Shaping a helical minibinder against ribosomal protein L7Ae

A surface that mixes oily and polar side chains poses an awkward chemical problem. A binder has to cover the hydrocarbon without stranding a charge or an amide away from water. The site on ribosomal protein L7Ae from Lutispora thermophila was such a surface, with valines, isoleucine, proline and methionine lying among asparagines, tyrosines and charged residues.

The target sequence: MLGMAYKAGQVVTGEDTTRNAIRKNRVKLLIIAEDASDNTKKRFINSSVYYNVPYVICLTKIEMSRSLGQKIRSVAGIIDEGIAKYLMNLVENCV

The starting binder, 68 residues long: SRERLIRILRDALREARRRGRSRLALRIRGIITALAMNEEDEEEEEARKVIRAAIRNAREVLRELESQ

Predicted complex (target, then binder):
Amino acid sequence: MLGMAYKAGQVVTGEDTTRNAIRKNRVKLLIIAEDASDNTKKRFINSSVYYNVPYVICLTKIEMSRSLGQKIRSVAGIIDEGIAKYLMNLVENCV
Amino acid sequence: SRERLIRILRDALREARRRGRSRLALRIRGIITALAMNEEDEEEEEARKVIRAAIRNAREVLRELESQ
């Protein structure tokens, strides 16, 4: 599901790209990898709160890369409201 | 006081989870985390900006939870 959403432009990845998308209010849900560095987690948690974007810490970098069909990534921003809503309901017990 | 706000937000988090309000619960959790993470750095301008935003967002989520 995430891999196809990524190809359709409904998911962004990469720290700089995702940070810019958050600033532009494009991201409806932020996913931060469980094994992201503490500095990465702090930067993105702070950004998510500043721009009022919900986040979860879920998936390892490897699991995220497999789901997206991409190289190793620390963060992913879900652009699509419907996909974000679906994922938020799936992971509510993880937060 | 920040400590009291965090206690209020923890109660609100439990309520949002009980009601199945997943987006609201994630927002509340994020606010609590941001307040805790920036406590030691509150003299920095970037930390102060995040703390101000967290307090503003806290007021909004508490109002939203009470309205339902």
């Amino acid at each position: 599901m995430l891999g196809m959403a990524y190809k359709a432009g409904q998911v962004v990845t990469g720290e700089d790209t995702t940070r810019n998308a958050i600033r532009k209010n494009r991201v409806k849900l932020l996913i931060i990898a469980e094994d992201a560095s503490d500095n990465t987690k702090k930067r993105f948690i702070n950004s998510s709160v500043y721009y009022n974007v919900p986040y979860v810490i879920c998936l390892t970098k490897i699991e995220m890369s497999r789901s997206l069909g991409q190289k190793i990534r620390s963060v992913a921003g879900i652009i699509d409201e419907g996909i974000a809503k679906y994922l938020m309901n799936l992971v509510e017990n993880c937060v | 006081s920040r400590e009291r706000l965090i206690r209020i937000l923890r109660d609100a988090l439990r309520e949002a989870r009980r009601r199945g309000r997943s987006r609201l619960a994630l927002r509340i959790r994020g606010i609590i985390t941001a307040l805790a993470m920036n406590e030691e750095d509150e003299e920095e301008e970037e930390a102060r900006k995040v703390i101000r935003a967290a307090i503003r967002n806290a007021r909004e989520v508490l109002r939203e939870l009470e309205s339902q």

All structures here were computed, and every effect on binding was judged from those models, with nothing measured. The binder met the target mainly through its second helix, with help from its third. Each step made one substitution in the reference, meaning the best design so far, which at first was the starting binder.

Step 1. With aspartate in place of Ser22, binding was expected to stay about level with the reference. On the binder's second helix, the serine had rested against the target's Met88 and hydrogen-bonded to its Asn89 and Glu92. Aspartate kept only the Met88 contact, suggesting that those hydrogen bonds contributed little. Serine stayed.

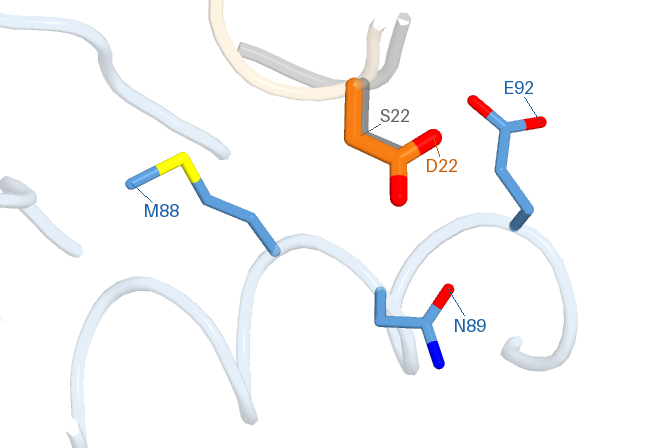
Aspartate in place of Ser22 near Met88, Asn89 and Glu92, with the old side chain gray, the new one orange and target residues blue. The close-ups each come from a single predicted structure, whose polar contacts are dashed; a bond that most other predictions lack is treated as absent in the text.

Step 2. In this binder, isoleucine in place of Leu13 reduced predicted binding and was dropped. Neither side chain, on the first helix, made lasting contact with the target, although the binder's Arg23 lost touch with the target's Pro54. Isoleucine branches close to the backbone and suits helices less well, so it may have disturbed the binder's own fold.

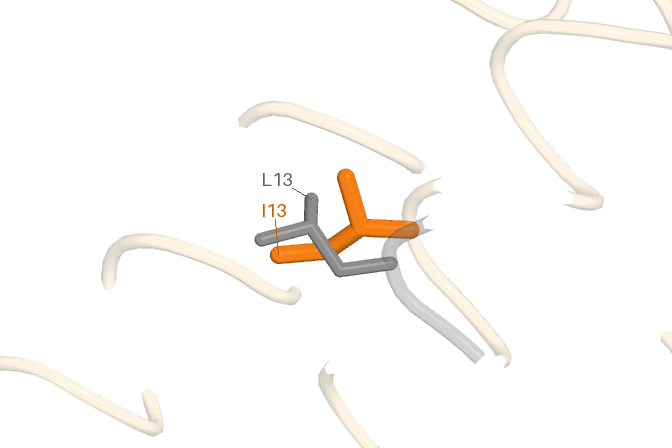
Isoleucine in place of Leu13, with no target residue near enough to draw.

Step 3. Alanine in place of Ser22 left the modelled interaction about as it was. It could not form serine's side-chain hydrogen bonds, but it lay against the target's Met88, Asn89 and Glu92. The binder's Arg23 again lost the target's Pro54, this time at no evident cost. Position 22 seemed content with several small side chains, and the reference was unchanged.

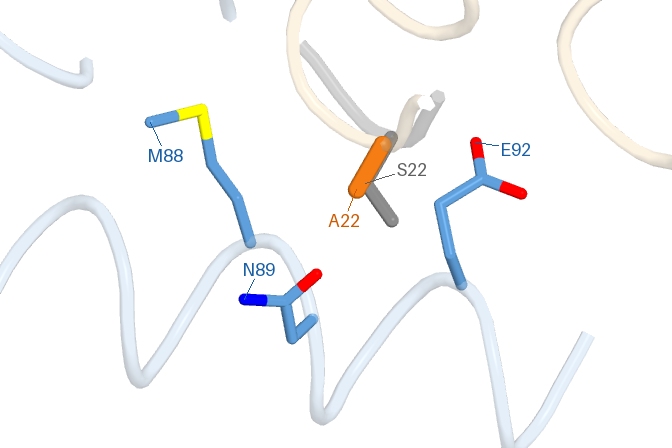
Alanine in place of Ser22, beside the target's Met88, Asn89 and Glu92.

Step 4. The variant with glutamine in place of Lys49 was predicted to bind about as tightly as the reference. Both side chains, on the third helix, only grazed the target's Tyr50, so the positive charge apparently mattered little. Lysine was retained.

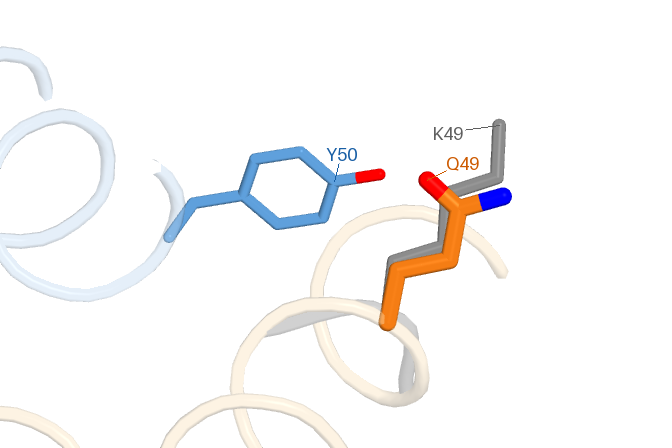
Glutamine in place of Lys49, near the target's Tyr50.

Step 5. Asparagine in place of Leu26 made the binder far less potent in the prediction and was discarded. From the second helix, leucine had nestled against the target's Pro54, Val56 and Met88, a nonpolar patch. The variant could not be placed reliably on the target. A polar amide would probably give up water there and get little in return.

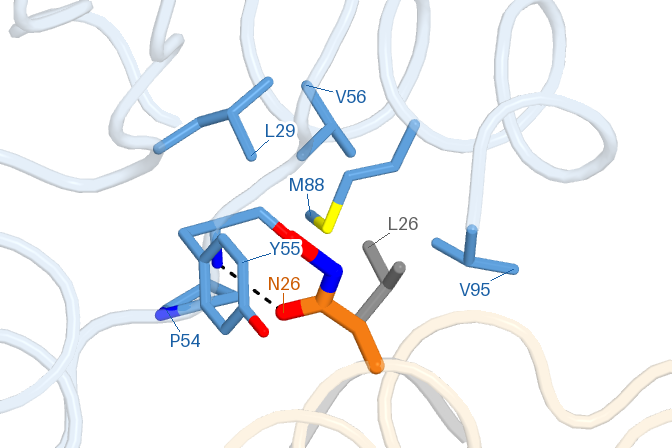
Asparagine in place of Leu26, with target residues including Pro54, Val56 and Met88.

Step 6. With arginine in place of Asn38, binding was expected to fall sharply. The asparagine, at the end of the second helix, had hydrogen-bonded to the target's Asn46, and without it no trustworthy arrangement of the complex emerged. Arginine may have been too long for that pairing, and it brought positive charge near the target's Lys42. Asparagine stayed.

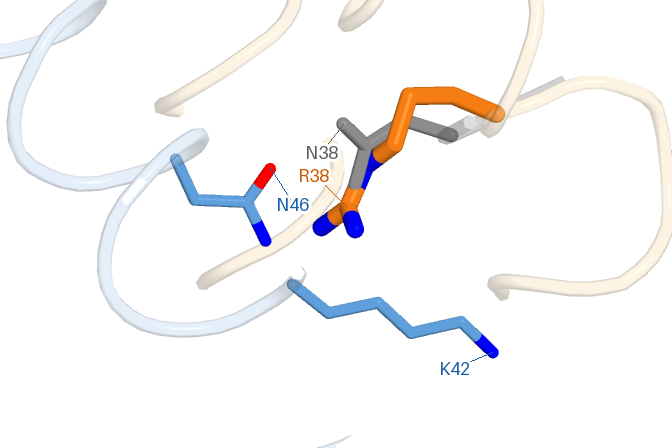
Arginine in place of Asn38, near the target's Lys42 and Asn46.

Step 7. Methionine in place of Arg29 greatly reduced computed binding and was not kept. The arginine, on the second helix, had leaned on the target's Val95, while the variant's position on the target was uncertain. Methionine could in principle offer similar nonpolar contact, so the loss hinted that arginine's charged, hydrogen-bonding tip mattered too.

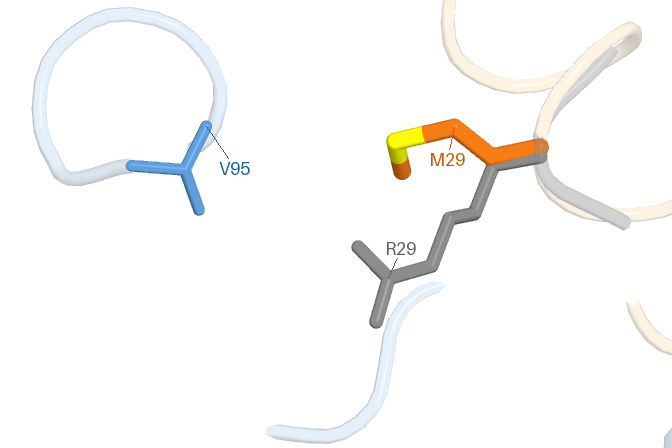
Methionine in place of Arg29, beside the target's Val95.

Step 8. Phenylalanine in place of Lys49 weakened the predicted interaction. Like lysine and glutamine before it, the ring merely brushed the target's Tyr50, so the contacts did not explain the decline. Perhaps this peripheral position preferred a flexible, polar side chain. The reference stood.

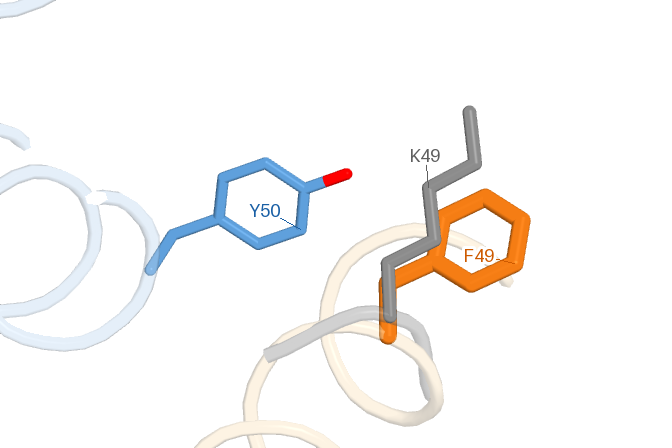
Phenylalanine in place of Lys49, near the target's Tyr50.

Step 9. The variant with tyrosine in place of Leu26 was predicted to bind less tightly and was set aside. The decline was smaller than with asparagine, but again no dependable model of the complex resulted. Together, the two suggested that the target's Pro54, Val56 and Met88 suited a medium-sized aliphatic group better than a small amide or a large phenol.

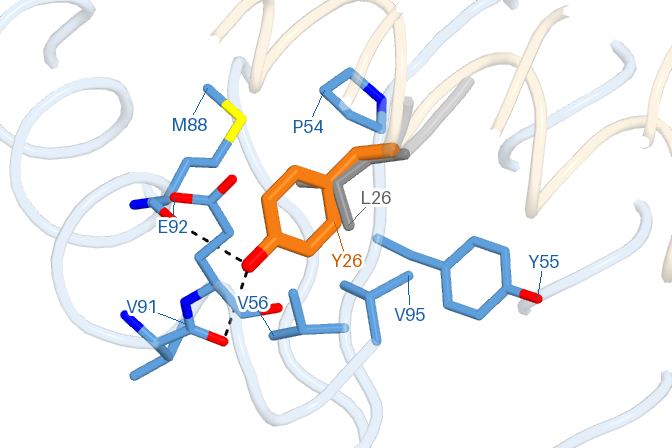
Tyrosine in place of Leu26, with target residues including Pro54, Tyr55, Val56 and Met88.

Step 10. Phenylalanine in place of Gly20 left the binder about equally potent in the model. This position, in the loop between the first two helices, made no consistent target contact with either residue, so the ring found nothing to cover. The binder's Arg23 again slipped off the target's Pro54. Glycine was retained.

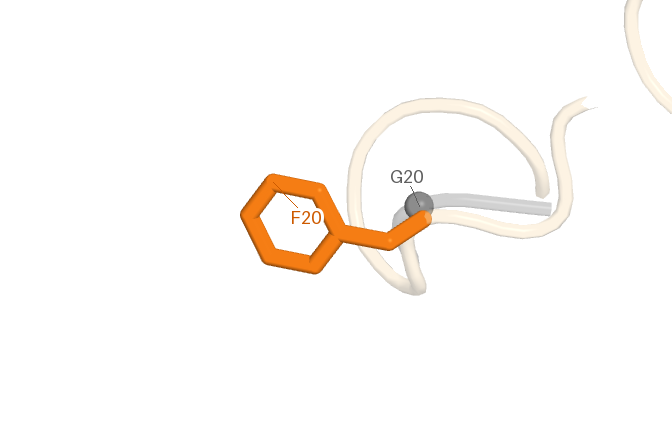
Phenylalanine in place of Gly20, with no target residue near enough to draw.

Step 11. With glutamine in place of Ala53, binding was expected to hold roughly steady. Alanine on the third helix had sat against the target's Tyr50, and glutamine did the same. There seemed to be room for a longer side chain, but its amide found no new partner, and alanine stayed.

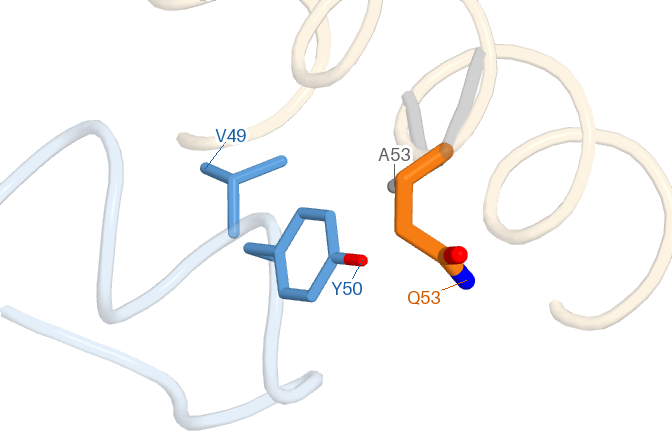
Glutamine in place of Ala53, beside the target's Val49 and Tyr50.

Step 12. Histidine in place of Arg17 lowered predicted binding and was dropped. From the first helix, arginine had only skimmed the target's Val95. Histidine formed a hydrogen bond to the target's Glu92, while the binder's Arg23 lost its contact with Pro54 on the target. The new bond may have been poor compensation for removing a positive charge near that glutamate.

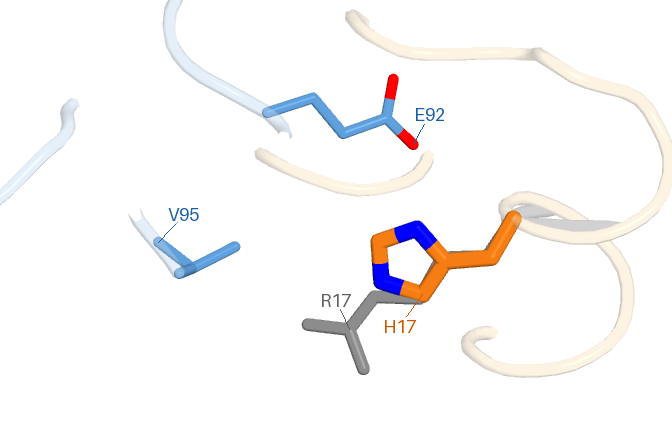
Histidine in place of Arg17, near the target's Glu92 and Val95.

Step 13. Alanine in place of Val61 strengthened the modelled interaction, and this variant became the reference. Neither residue, late in the third helix, engaged the target steadily, so contacts offered no explanation. Alanine favors helices more than valine does and may have helped the binder hold its shape.

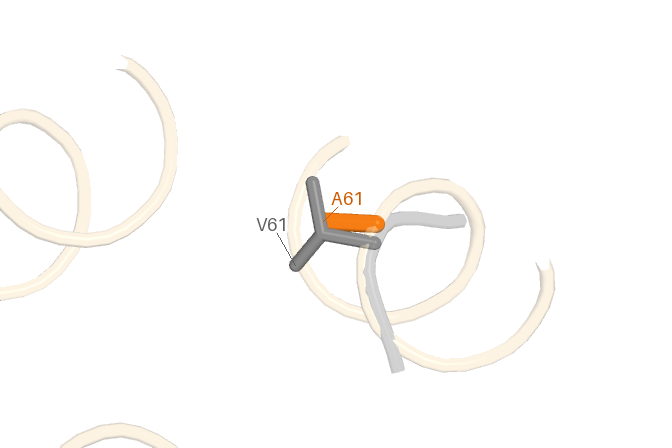
Alanine in place of Val61, with no target residue near enough to draw.

Step 14. The variant with aspartate in place of Met37 was predicted to bind far less tightly than the new reference. Methionine, near the end of the second helix, had lain across the target's Lys42 and Ile45, whereas the variant had no convincing placement. A nearby lysine might seem to invite an acid, but the useful surface was probably its hydrocarbon stem, together with the isoleucine. Methionine stayed.

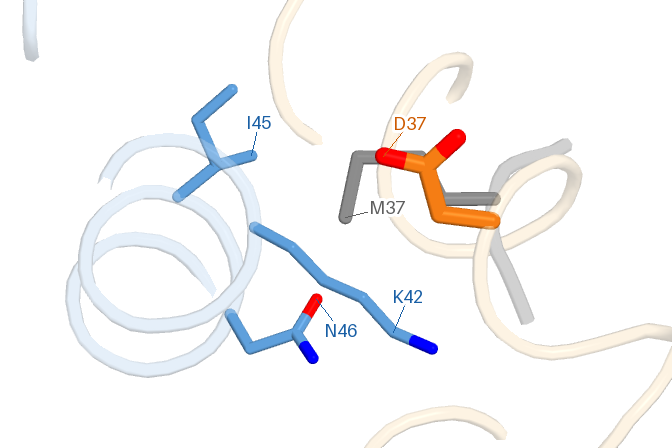
Aspartate in place of Met37, near the target's Lys42, Ile45 and Asn46.

Step 15. Isoleucine in place of Met37 left predicted potency about the same. It preserved the contacts with the target's Lys42 and Ile45, consistent with a need for nonpolar bulk of roughly methionine's size. With no clear gain, it was not adopted.

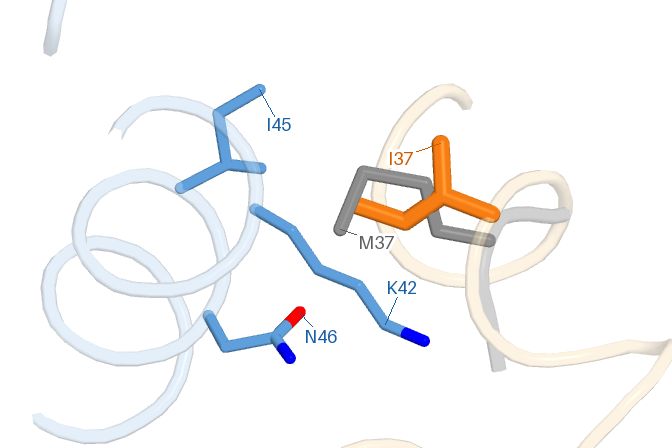
Isoleucine in place of Met37, near the target's Lys42, Ile45 and Asn46.

Step 16. With phenylalanine in place of Met37, binding was expected to drop steeply. The ring still reached the target's Lys42 and Ile45, but farther along the helix the binder's Leu26 lost contact with the target's Pro54. Being nonpolar was apparently not enough, and the broad, rigid ring may have nudged the helix out of position. Methionine remained.

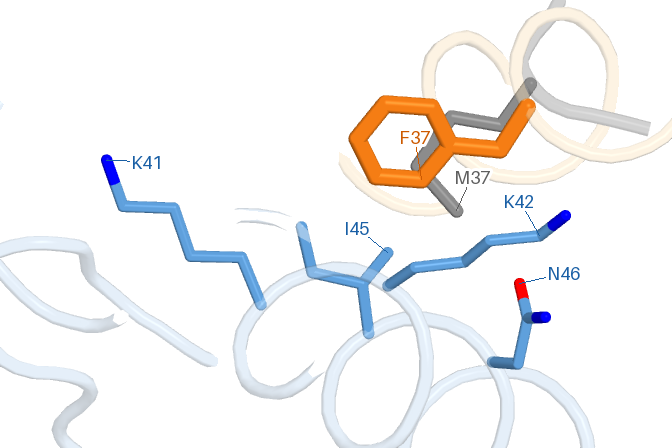
Phenylalanine in place of Met37, near the target's Lys41, Lys42, Ile45 and Asn46.

Step 17. Phenylalanine in place of Leu5 boosted computed binding and joined Ala61 in the reference. This position, early in the first helix, had no stable target contact before or after, and the binder's Thr33 even lost its hydrogen bond to the target's Tyr55. The contacts did not account for the gain, though better packing within the binder was one possibility.

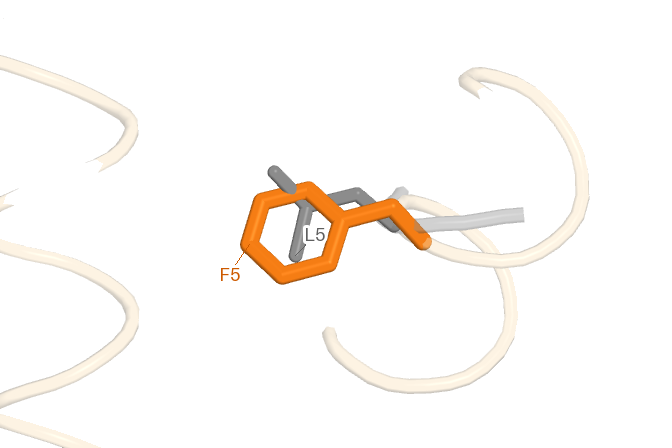
Phenylalanine in place of Leu5, with no target residue near enough to draw.

Step 18. Leucine in place of Arg27 strengthened the predicted interaction and was carried forward. The arginine, on the second helix, had hydrogen-bonded to the target's Asn52, whereas leucine settled against the target's Asn52, Val53 and Pro54. The binder's Ser22 also gained close contact with the target's Asn89 and Glu92, while the binder's Arg29 lost a hydrogen bond to the backbone of the target's Val95. Covering the largely nonpolar loop was plausibly worth more than the polar bonds given up.

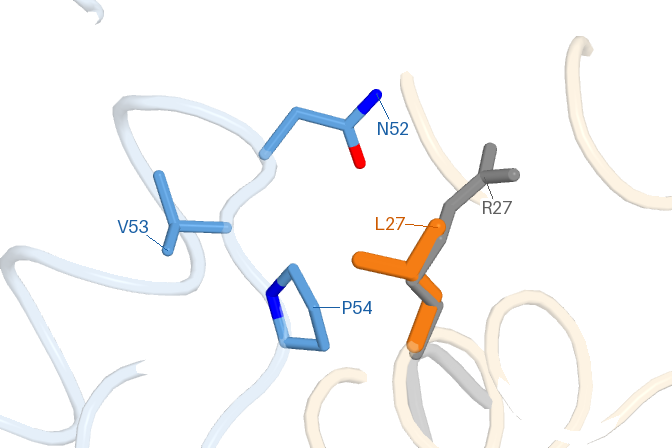
Leucine in place of Arg27, beside the target's Asn52, Val53 and Pro54.

The best design overall combined Phe5, Leu27 and Ala61. It was predicted to bind far better than the starting binder, with a confidently modelled interface.

Its sequence: SRERFIRILRDALREARRRGRSRLALLIRGIITALAMNEEDEEEEEARKVIRAAIRNAREALRELESQ

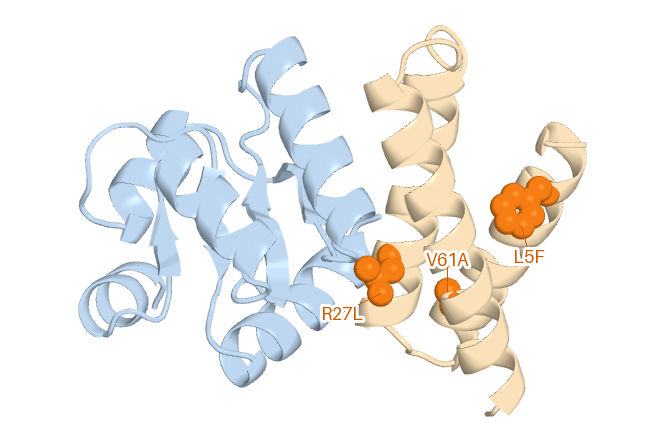
The final complex, with the target pale blue, the binder pale orange and the side chains that differ from the start as orange spheres.

For this target, the predictions favored a helix presenting medium-sized nonpolar side chains. Leu26 covered the target's Pro54, Val56 and Met88, and Leu27 covered its Asn52-to-Pro54 loop. Methionine or isoleucine at binder position 37 suited the target's Lys42 and Ile45. In between, the binder's Thr33 and Ala34 met the target's Ile45 and Val49, though neither was varied.

Around these, the models favored keeping particular polar residues. In the final complex, the binder's Asn38 hydrogen-bonded to the target's Asn46, its Arg29 hydrogen-bonded to the backbone of the target's Tyr55, and its Arg17 formed a salt bridge with the target's Glu92. A salt bridge from the binder's Asp41 to the target's Lys42 was also present but untested. Binder positions 20, 22 and 53 tolerated the changes tried, while Phe5 and Ala61 were favored without touching the target.

The predictions argued most strongly against a small polar residue or an aromatic ring at binder position 26 or 37, arginine at 38 and methionine at 29. They also disfavored isoleucine at 13, histidine at 17 and phenylalanine at 49.